Interviewer: The target is a GNAT family N-acetyltransferase from Marinoscillum: MSFEPMHQNVEKSQFELNHKGHTALLLYKQNKGSKRIYLVHTEVPEAIQNEGVGQQLVKEALDFVVQNELKVVPLCPLVIAYLKRHPAYHGVIDESSKKDFVR

The starting binder is a nanobody: QVQLQESGGGLVQAGGSLRLSCAASGNVELIFGEGWYRQAPGKERELVASIIFTGSTDYADSVKGRFTISRDNAKNTVYLQMNSLKPEDTAVYYCAAALPRIGMRGYVTEGDFGYWGQGTQVTVSS

Folding the sequences together gives this model.
């Protein structure tokens, strides 16, 4: 399935993915000038659940982290689960969180 | 590793206004949100207003339309503007801060606050 590209909503501190007229979001916290980004909470509207939207949003957010040379502190369970399945991203996990991904 | 200091409490006549301040110091980068609690003698502590890092706010029904929470990010200070004060607003007011945790939502609840100020007395006379 093909998705529209993720959009960063700076005013609301969230990444957004529009799909079939609905918007899924991933709330983040990044202090000005910090290389550390907290990935806090994901919401996927009921109408587009079970279509891979949440996983696609997490993937694109992590790609954003890589592209911008940031370090992620994963607080959202969906992000944590995604990282456990995709070790290639482990290099961007902030030192404070790396112990949760040993092995 | 976050310290909170309230100020601005005092004695005020009913119908009057007061502004409380809460200055945060220490590891303020970690603050997800702040709240104001109050506790009157013989009563349980209650959350009256909260604000998170996005600027989103929430209020107890008893203060809606009268109290406003705001934040000055440059000063790491949160304010509670209290208008149209009533004798039943008399209480010790506490500032509290919540830090990020796994499973945190896009808002704060009463269980999220782990750092507390010492409290400032607000007394509203008739």
């Amino acid at each position: 399935m093909s998705f529209e590209p993720m959009h960063q909503n700076v005013e609301k501190s969230q990444f957004e993915l529009n799909h079939k007229g609905h918007t899924a979001l991933l709330l983040y916290k990044q202090n000005k000038g910090s290389k550390r980004i907290y990935l806090v909470h994901t919401e996927v509207p009921e109408a587009i659940q079970n279509e891979g939207v949440g996983q696609q949003l997490v993937k694109e957010a992590l790609d954003f982290v890589v592209q911008n040379e940031l370090k992620v502190v994963p607080l959202c369970p969906l992000v944590i689960a995604y990282l456990k399945r995709h070790p290639a991203y482990h290099g961007v996990i902030d030192e404070s969180s790396k112990k949760d991904f040993v092995r | 590793q976050v310290q909170l200091q309230e100020s601005g409490g005092g004695l005020v006549q009913a119908g009057g206004s007061l502004r409380l301040s809460c200055a945060a110091s220490g590891n303020v980068e970690l603050i997800f949100g702040e709240g104001w609690y109050r506790q009157a003698p013989g009563k349980e502590r209650e959350l009256v207003a909260s604000i998170i890092f996005t600027g989103s706010t929430d209020y107890a029904d008893s203060v809606k339309g009268r109290f406003t929470i705001s934040r000055d990010n440059a000063k790491n200070t949160v304010y509670l503007q209290m208008n149209s004060l009533k004798p039943e607003d008399t209480a010790v007011y506490y500032c509290a801060a919540a830090l990020p945790r796994i499973g945190m939502r896009g808002y704060v609840t009463e269980g999220d606050f782990g750092y507390w100020g010492q409290g400032t007395q607000v007394t509203v006379s008739s």

Where do they meet?

Designer: The binder's CDR loops cover target strands bearing Leu27, Lys29, Arg36, Tyr38 and Val40, and reach the target's Leu75 in a loop and Ile80 in a helix. Numbering is sequential along each chain. Every structure and change in binding here is predicted, not measured.

Interviewer: Round one is T54Y, in CDR2. If built, would it beat the starting design?

Designer: Probably not; it is predicted to fall short. The binder's Thr54 only grazes the target's Lys12, Ser13 and Leu27. With tyrosine no reliable pose emerges, perhaps because the ring lacks room.

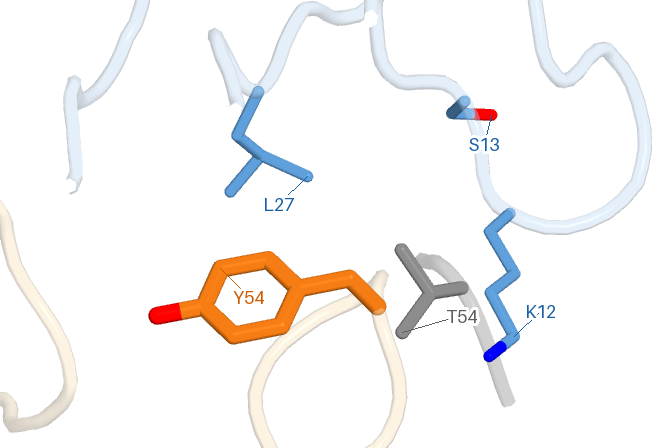
T54Y beside target Lys12, Ser13 and Leu27, with the old side chain gray, the new one orange and target residues blue. Only one of the repeated predictions is pictured each time, with dashes for its possible hydrogen bonds; the text follows the consensus of the predictions, so the two can differ.

Interviewer: With F32Q in CDR1, would the complex be more or less stable?

Designer: Much less stable, by prediction. The binder's Phe32 rests against the target's Val40, and glutamine leaves the placement uncertain. A polar amide is presumably a poor substitute on that hydrophobic surface.

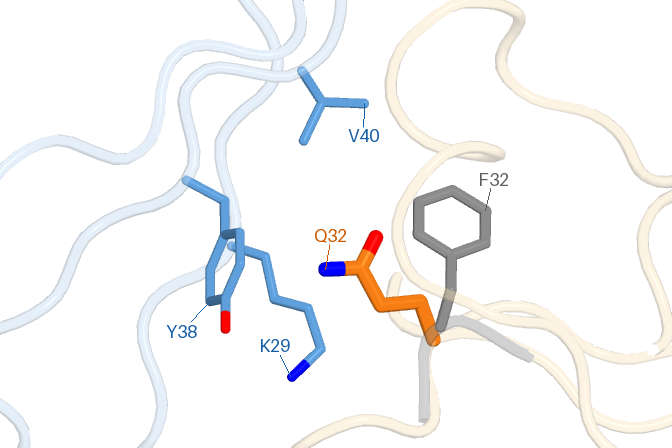
F32Q laid onto the earlier pose, near target Lys29, Tyr38 and Val40.

Interviewer: Is I102R, in CDR3, going to bind worse?

Designer: No, about equally in the model. Isoleucine packs against the target's Leu75 and Ile80, whereas arginine forms a salt bridge with its Asp100. Meanwhile the binder's Glu29 loses its bridge to target Arg36, so gains and losses may cancel.

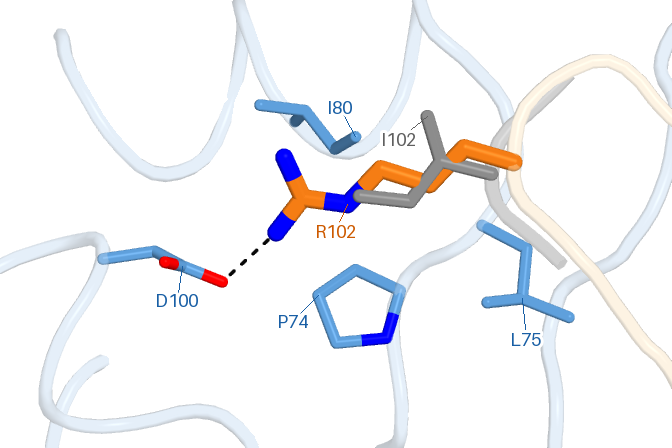
I102R with target Leu75, Ile80 and Asp100.

Interviewer: How do E29N, I31E and I102V together affect the bound state?

Designer: It is predicted to be strongly destabilised, with no dependable pose. Originally the binder's Glu29 makes backbone hydrogen bonds to target Lys29 and Asn31, plus the Arg36 bridge. Its Ile31 brushes target Lys29, and its Ile102 covers Leu75 and Ile80. Losing Glu29's charge could matter, but the mutations came together.

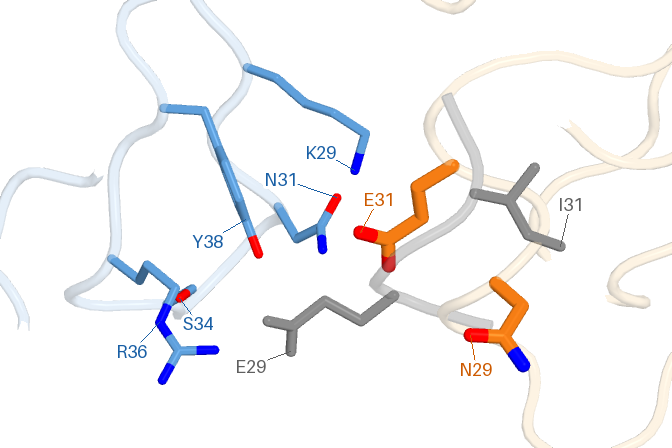
E29N and I31E laid onto the earlier pose, near target Lys29, Asn31 and Arg36.

Interviewer: Would E29R alone beat the best design so far?

Designer: Probably not; it is expected to fall far short. The model cannot settle on a pose. Swapping the acid for a positive charge opposite the target's Arg36 plausibly turns attraction into repulsion.

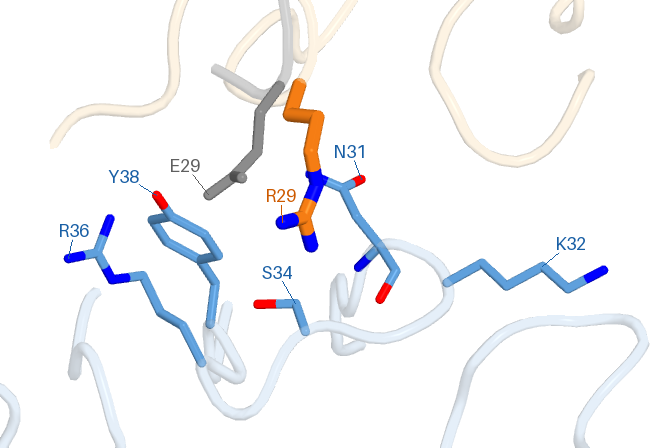
E29R laid onto the earlier pose, near target Asn31, Arg36 and Tyr38.

Interviewer: Would R101I, in CDR3, make the complex more or less stable?

Designer: About equally stable, as computed. Either side chain only skims the target's Leu75, so the added hydrophobicity apparently finds little to cover.

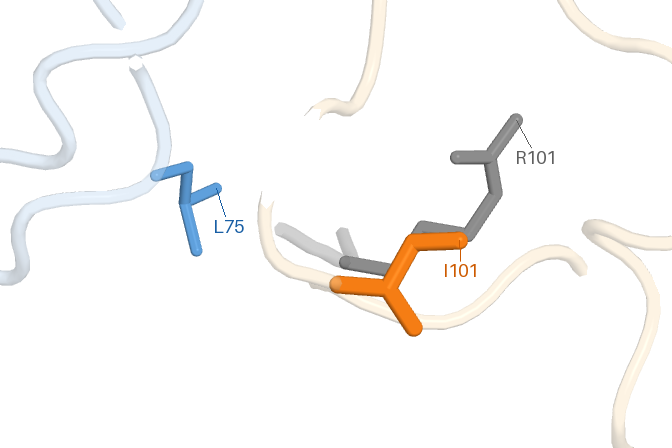
R101I beside target Leu75.

Interviewer: Will I102V by itself bind worse?

Designer: No, the prediction is about level. The shorter valine keeps the target's Ile80 but gives up Leu75, and the binder's Glu29 loses its salt bridge. This suggests that valine alone doesn't explain the earlier triple mutant's drop.

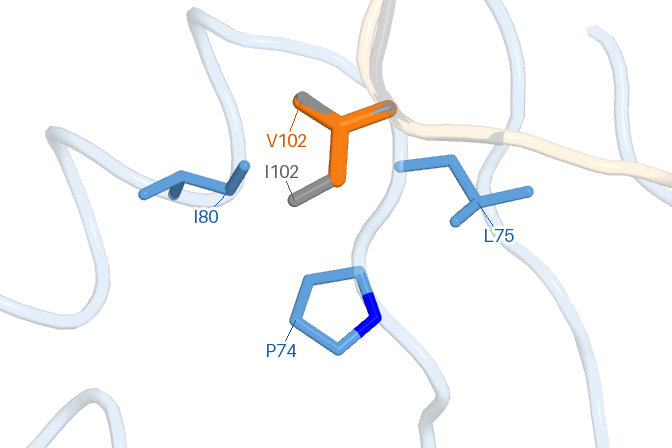
I102V with target Pro74, Leu75 and Ile80.

Interviewer: What does E29D do to the bound state?

Designer: It is essentially unaltered in the model. Aspartate retains the backbone hydrogen bonds to target Lys29 and Asn31 and the bridge to Arg36. Charge seems more important here than length.

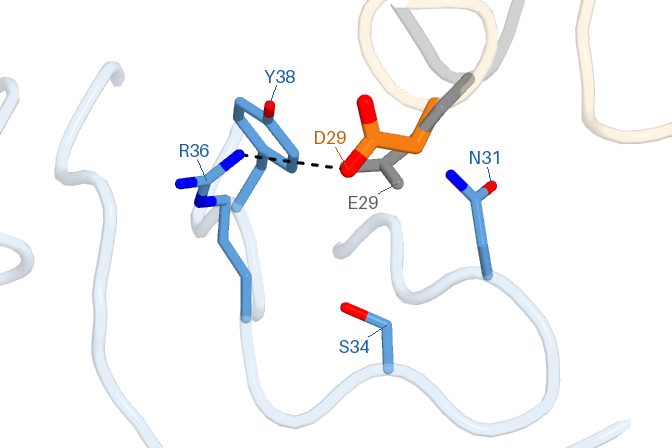
E29D with target Asn31, Arg36 and Tyr38.

Interviewer: Would F53L, in CDR2, outdo the best design so far?

Designer: Probably not; predicted binding is far weaker. The binder's Phe53 lies across the target's Leu27, Tyr28 and Lys29, while leucine yields no convincing pose. Both are hydrophobic, so the broad, flat ring is probably what suits this strand.

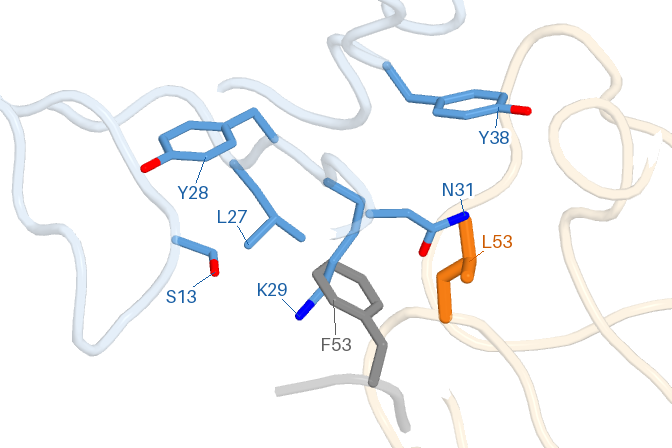
F53L with target Leu27, Tyr28 and Lys29.

Interviewer: And with S56R, also in CDR2, is the complex more or less stable?

Designer: More stable, the prediction says, so this becomes the best design so far. Neither residue touches the target consistently, and the binder's Pro100 loses its packing on target Tyr38. The contacts don't explain the gain.

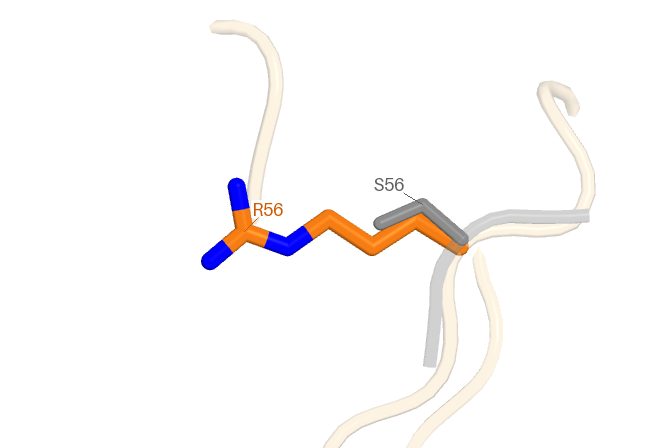
S56R, with no target residue close enough to draw.

Interviewer: Building on that, will E29Q, F53L and I102L together bind worse?

Designer: Yes, far worse by prediction, and the pose is uncertain. In the S56R design, the binder's Glu29 only grazes target Lys29 and Asn31, its Ile102 rests on Ile80, and its Phe53 still spans Leu27 to Lys29. F53L is a likely contributor, given its earlier result alone.

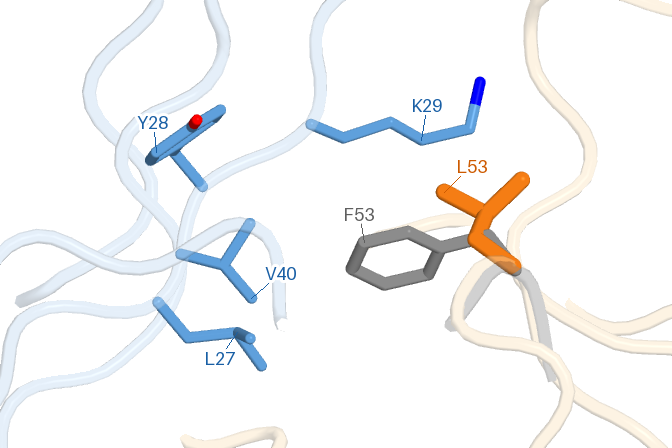
F53L laid onto the earlier pose, near target Leu27, Tyr28 and Lys29.

Interviewer: How would you characterise the impact of V28I, I102R and R105G?

Designer: The modelled bound state is greatly destabilised. Binder position 28, in CDR1, makes no lasting contact either way. Arg102 keeps target Ile80 without bridging to Asp100. In CDR3, Arg105 packs against target His41, which glycine merely brushes. The binder's Phe32 also shifts from target Lys29, Tyr38 and Leu75 to Val40. Losing the His41 packing may hurt, but no variant isolates it.

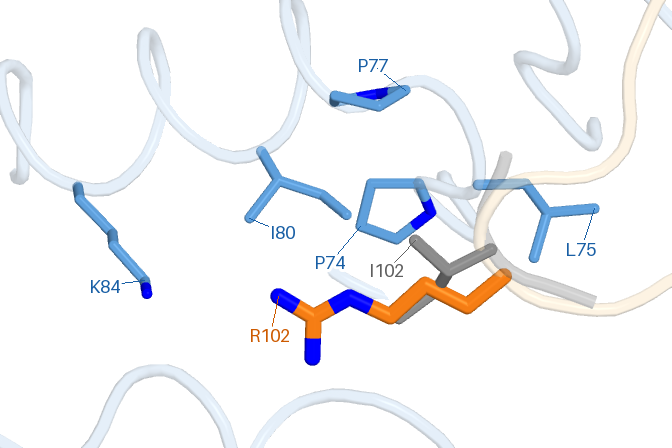
I102R with target Leu75, Pro77 and Ile80.

Interviewer: Would R101I beat the best design so far, now that S56R is present?

Designer: Probably not; this time it is predicted to bind worse. Both side chains still just skim target Leu75, so the contacts offer no explanation. A neutral mutation need not stay neutral in another background.

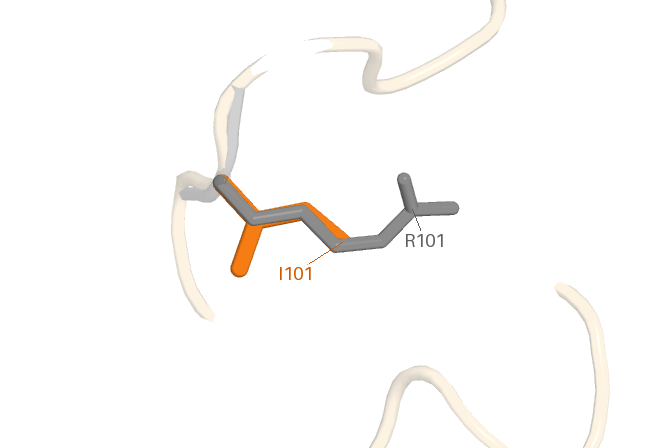
R101I, with no target residue close enough to draw.

Interviewer: If I31L, P100L and I102R went in, would the complex be more or less stable?

Designer: More stable, as modelled, and all three are carried forward. The binder's Leu31 makes a backbone hydrogen bond to target Lys29, which isoleucine only brushed. Where Pro100 packed on Leu75 alone, leucine also reaches target Lys29, Tyr38 and Val40. Arg102 adds Leu75 and the Asp100 salt bridge to its Ile80 contact.

Elsewhere, the binder's Leu30 gains target Tyr38 and its Met104 gains a backbone hydrogen bond to His41, while Phe32 lets go of Lys29, Tyr38 and Leu75. Leu100 may be taking over that patch, but the credit belongs to the set.

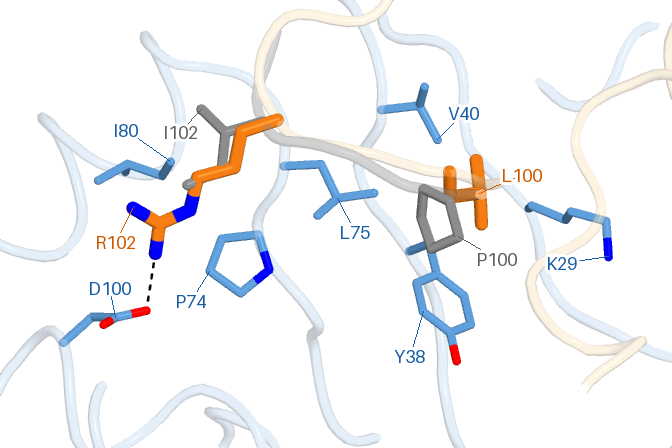
I102R and P100L with target Lys29, Tyr38, Val40, Leu75, Ile80 and Asp100.

Interviewer: Is R102D going to bind worse than that?

Designer: Yes, it is expected to. Arginine's packing on target Leu75 and Ile80 and its Asp100 bridge give way to glancing contact with Pro74 and Leu75. A short acid probably covers too little and may repel Asp100.

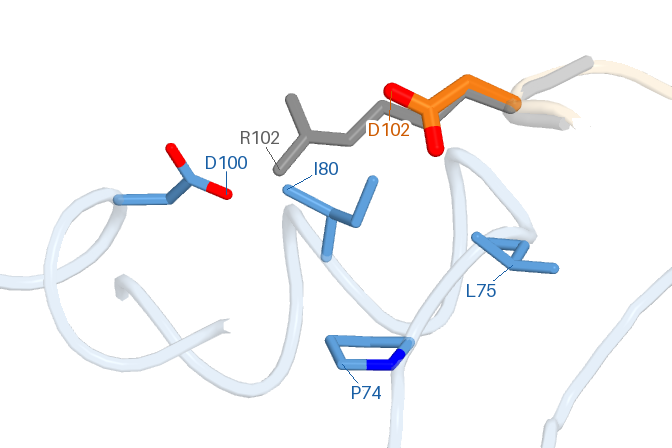
R102D with target Pro74, Leu75, Ile80 and Asp100.

Interviewer: What is the effect of G103W, in CDR3, on the bound state?

Designer: It is about unaltered, by prediction. The main-chain hydrogen bond with target Leu75 survives, and the ring adds packing on target Pro77. An extra contact need not bring a gain, and glycine stays.

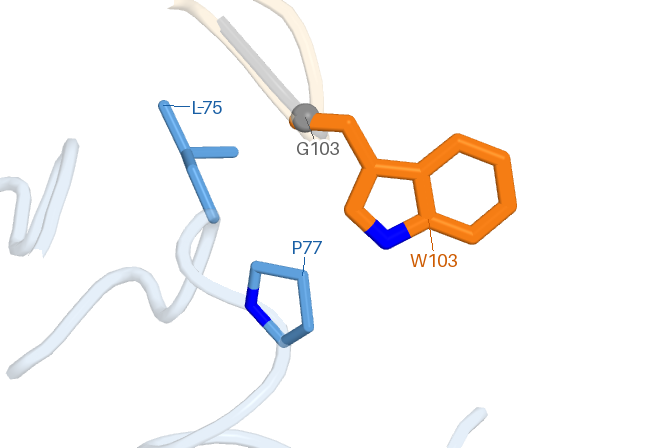
G103W with target Leu75 and Pro77.

Interviewer: Would M104L, next along CDR3, beat the best design so far?

Designer: Most likely yes; it is predicted to bind better and is kept. Leucine packs on target Val40 as methionine did, though the backbone hydrogen bond to His41 goes. The binder's Arg105 now packs on His41, and its Leu100 leaves Val40. The less flexible leucine may simply sit better there.

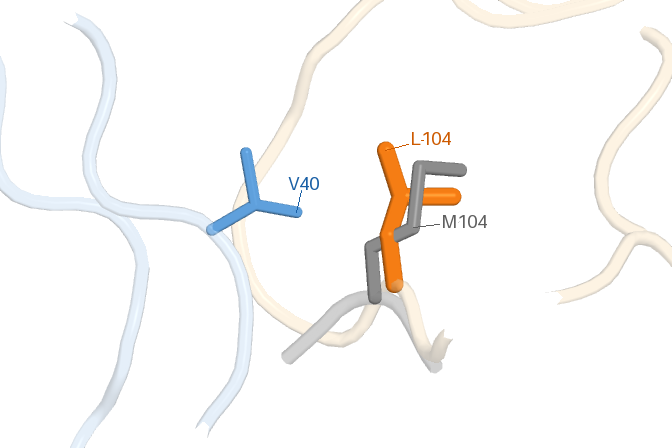
M104L beside target Val40.

Interviewer: Which design comes out best overall?

Designer: The one carrying I31L, S56R, P100L, I102R and M104L. Its predicted binding is far better than the starting design's, and its modelled interface is confident.

Its sequence is: QVQLQESGGGLVQAGGSLRLSCAASGNVELLFGEGWYRQAPGKERELVASIIFTGRTDYADSVKGRFTISRDNAKNTVYLQMNSLKPEDTAVYYCAAALLRRGLRGYVTEGDFGYWGQGTQVTVSS

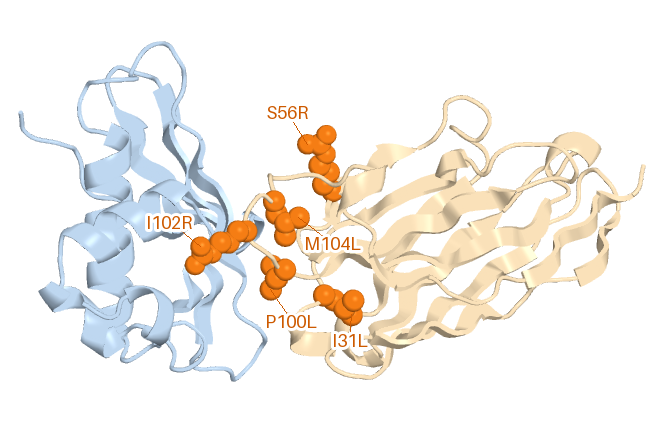
The final complex, target pale blue and binder pale orange, with side chains that differ from the start as orange spheres.

Interviewer: So what does this target want from a binder?

Designer: The predictions favor hydrophobic cover over its strands, with complementary charges nearby. That means an aromatic ring at binder position 53 across target Leu27 to Lys29, and an acid at 29 facing target Arg36. In the best design, the binder's Leu30 and Leu100 cover target Tyr38, Leu104 sits on Val40, Arg105 rests on His41, and Leu31's backbone bonds to Lys29.

Binder position 102 tolerates isoleucine or valine against target Ile80, while arginine can also reach Asp100. Arginine is favored at binder position 56 too, for unclear reasons.

On the binder, the predictions argue against arginine at 29, glutamine at 32, leucine at 53, tyrosine at 54 and aspartate at 102, and show no benefit from isoleucine at 101 or tryptophan at 103.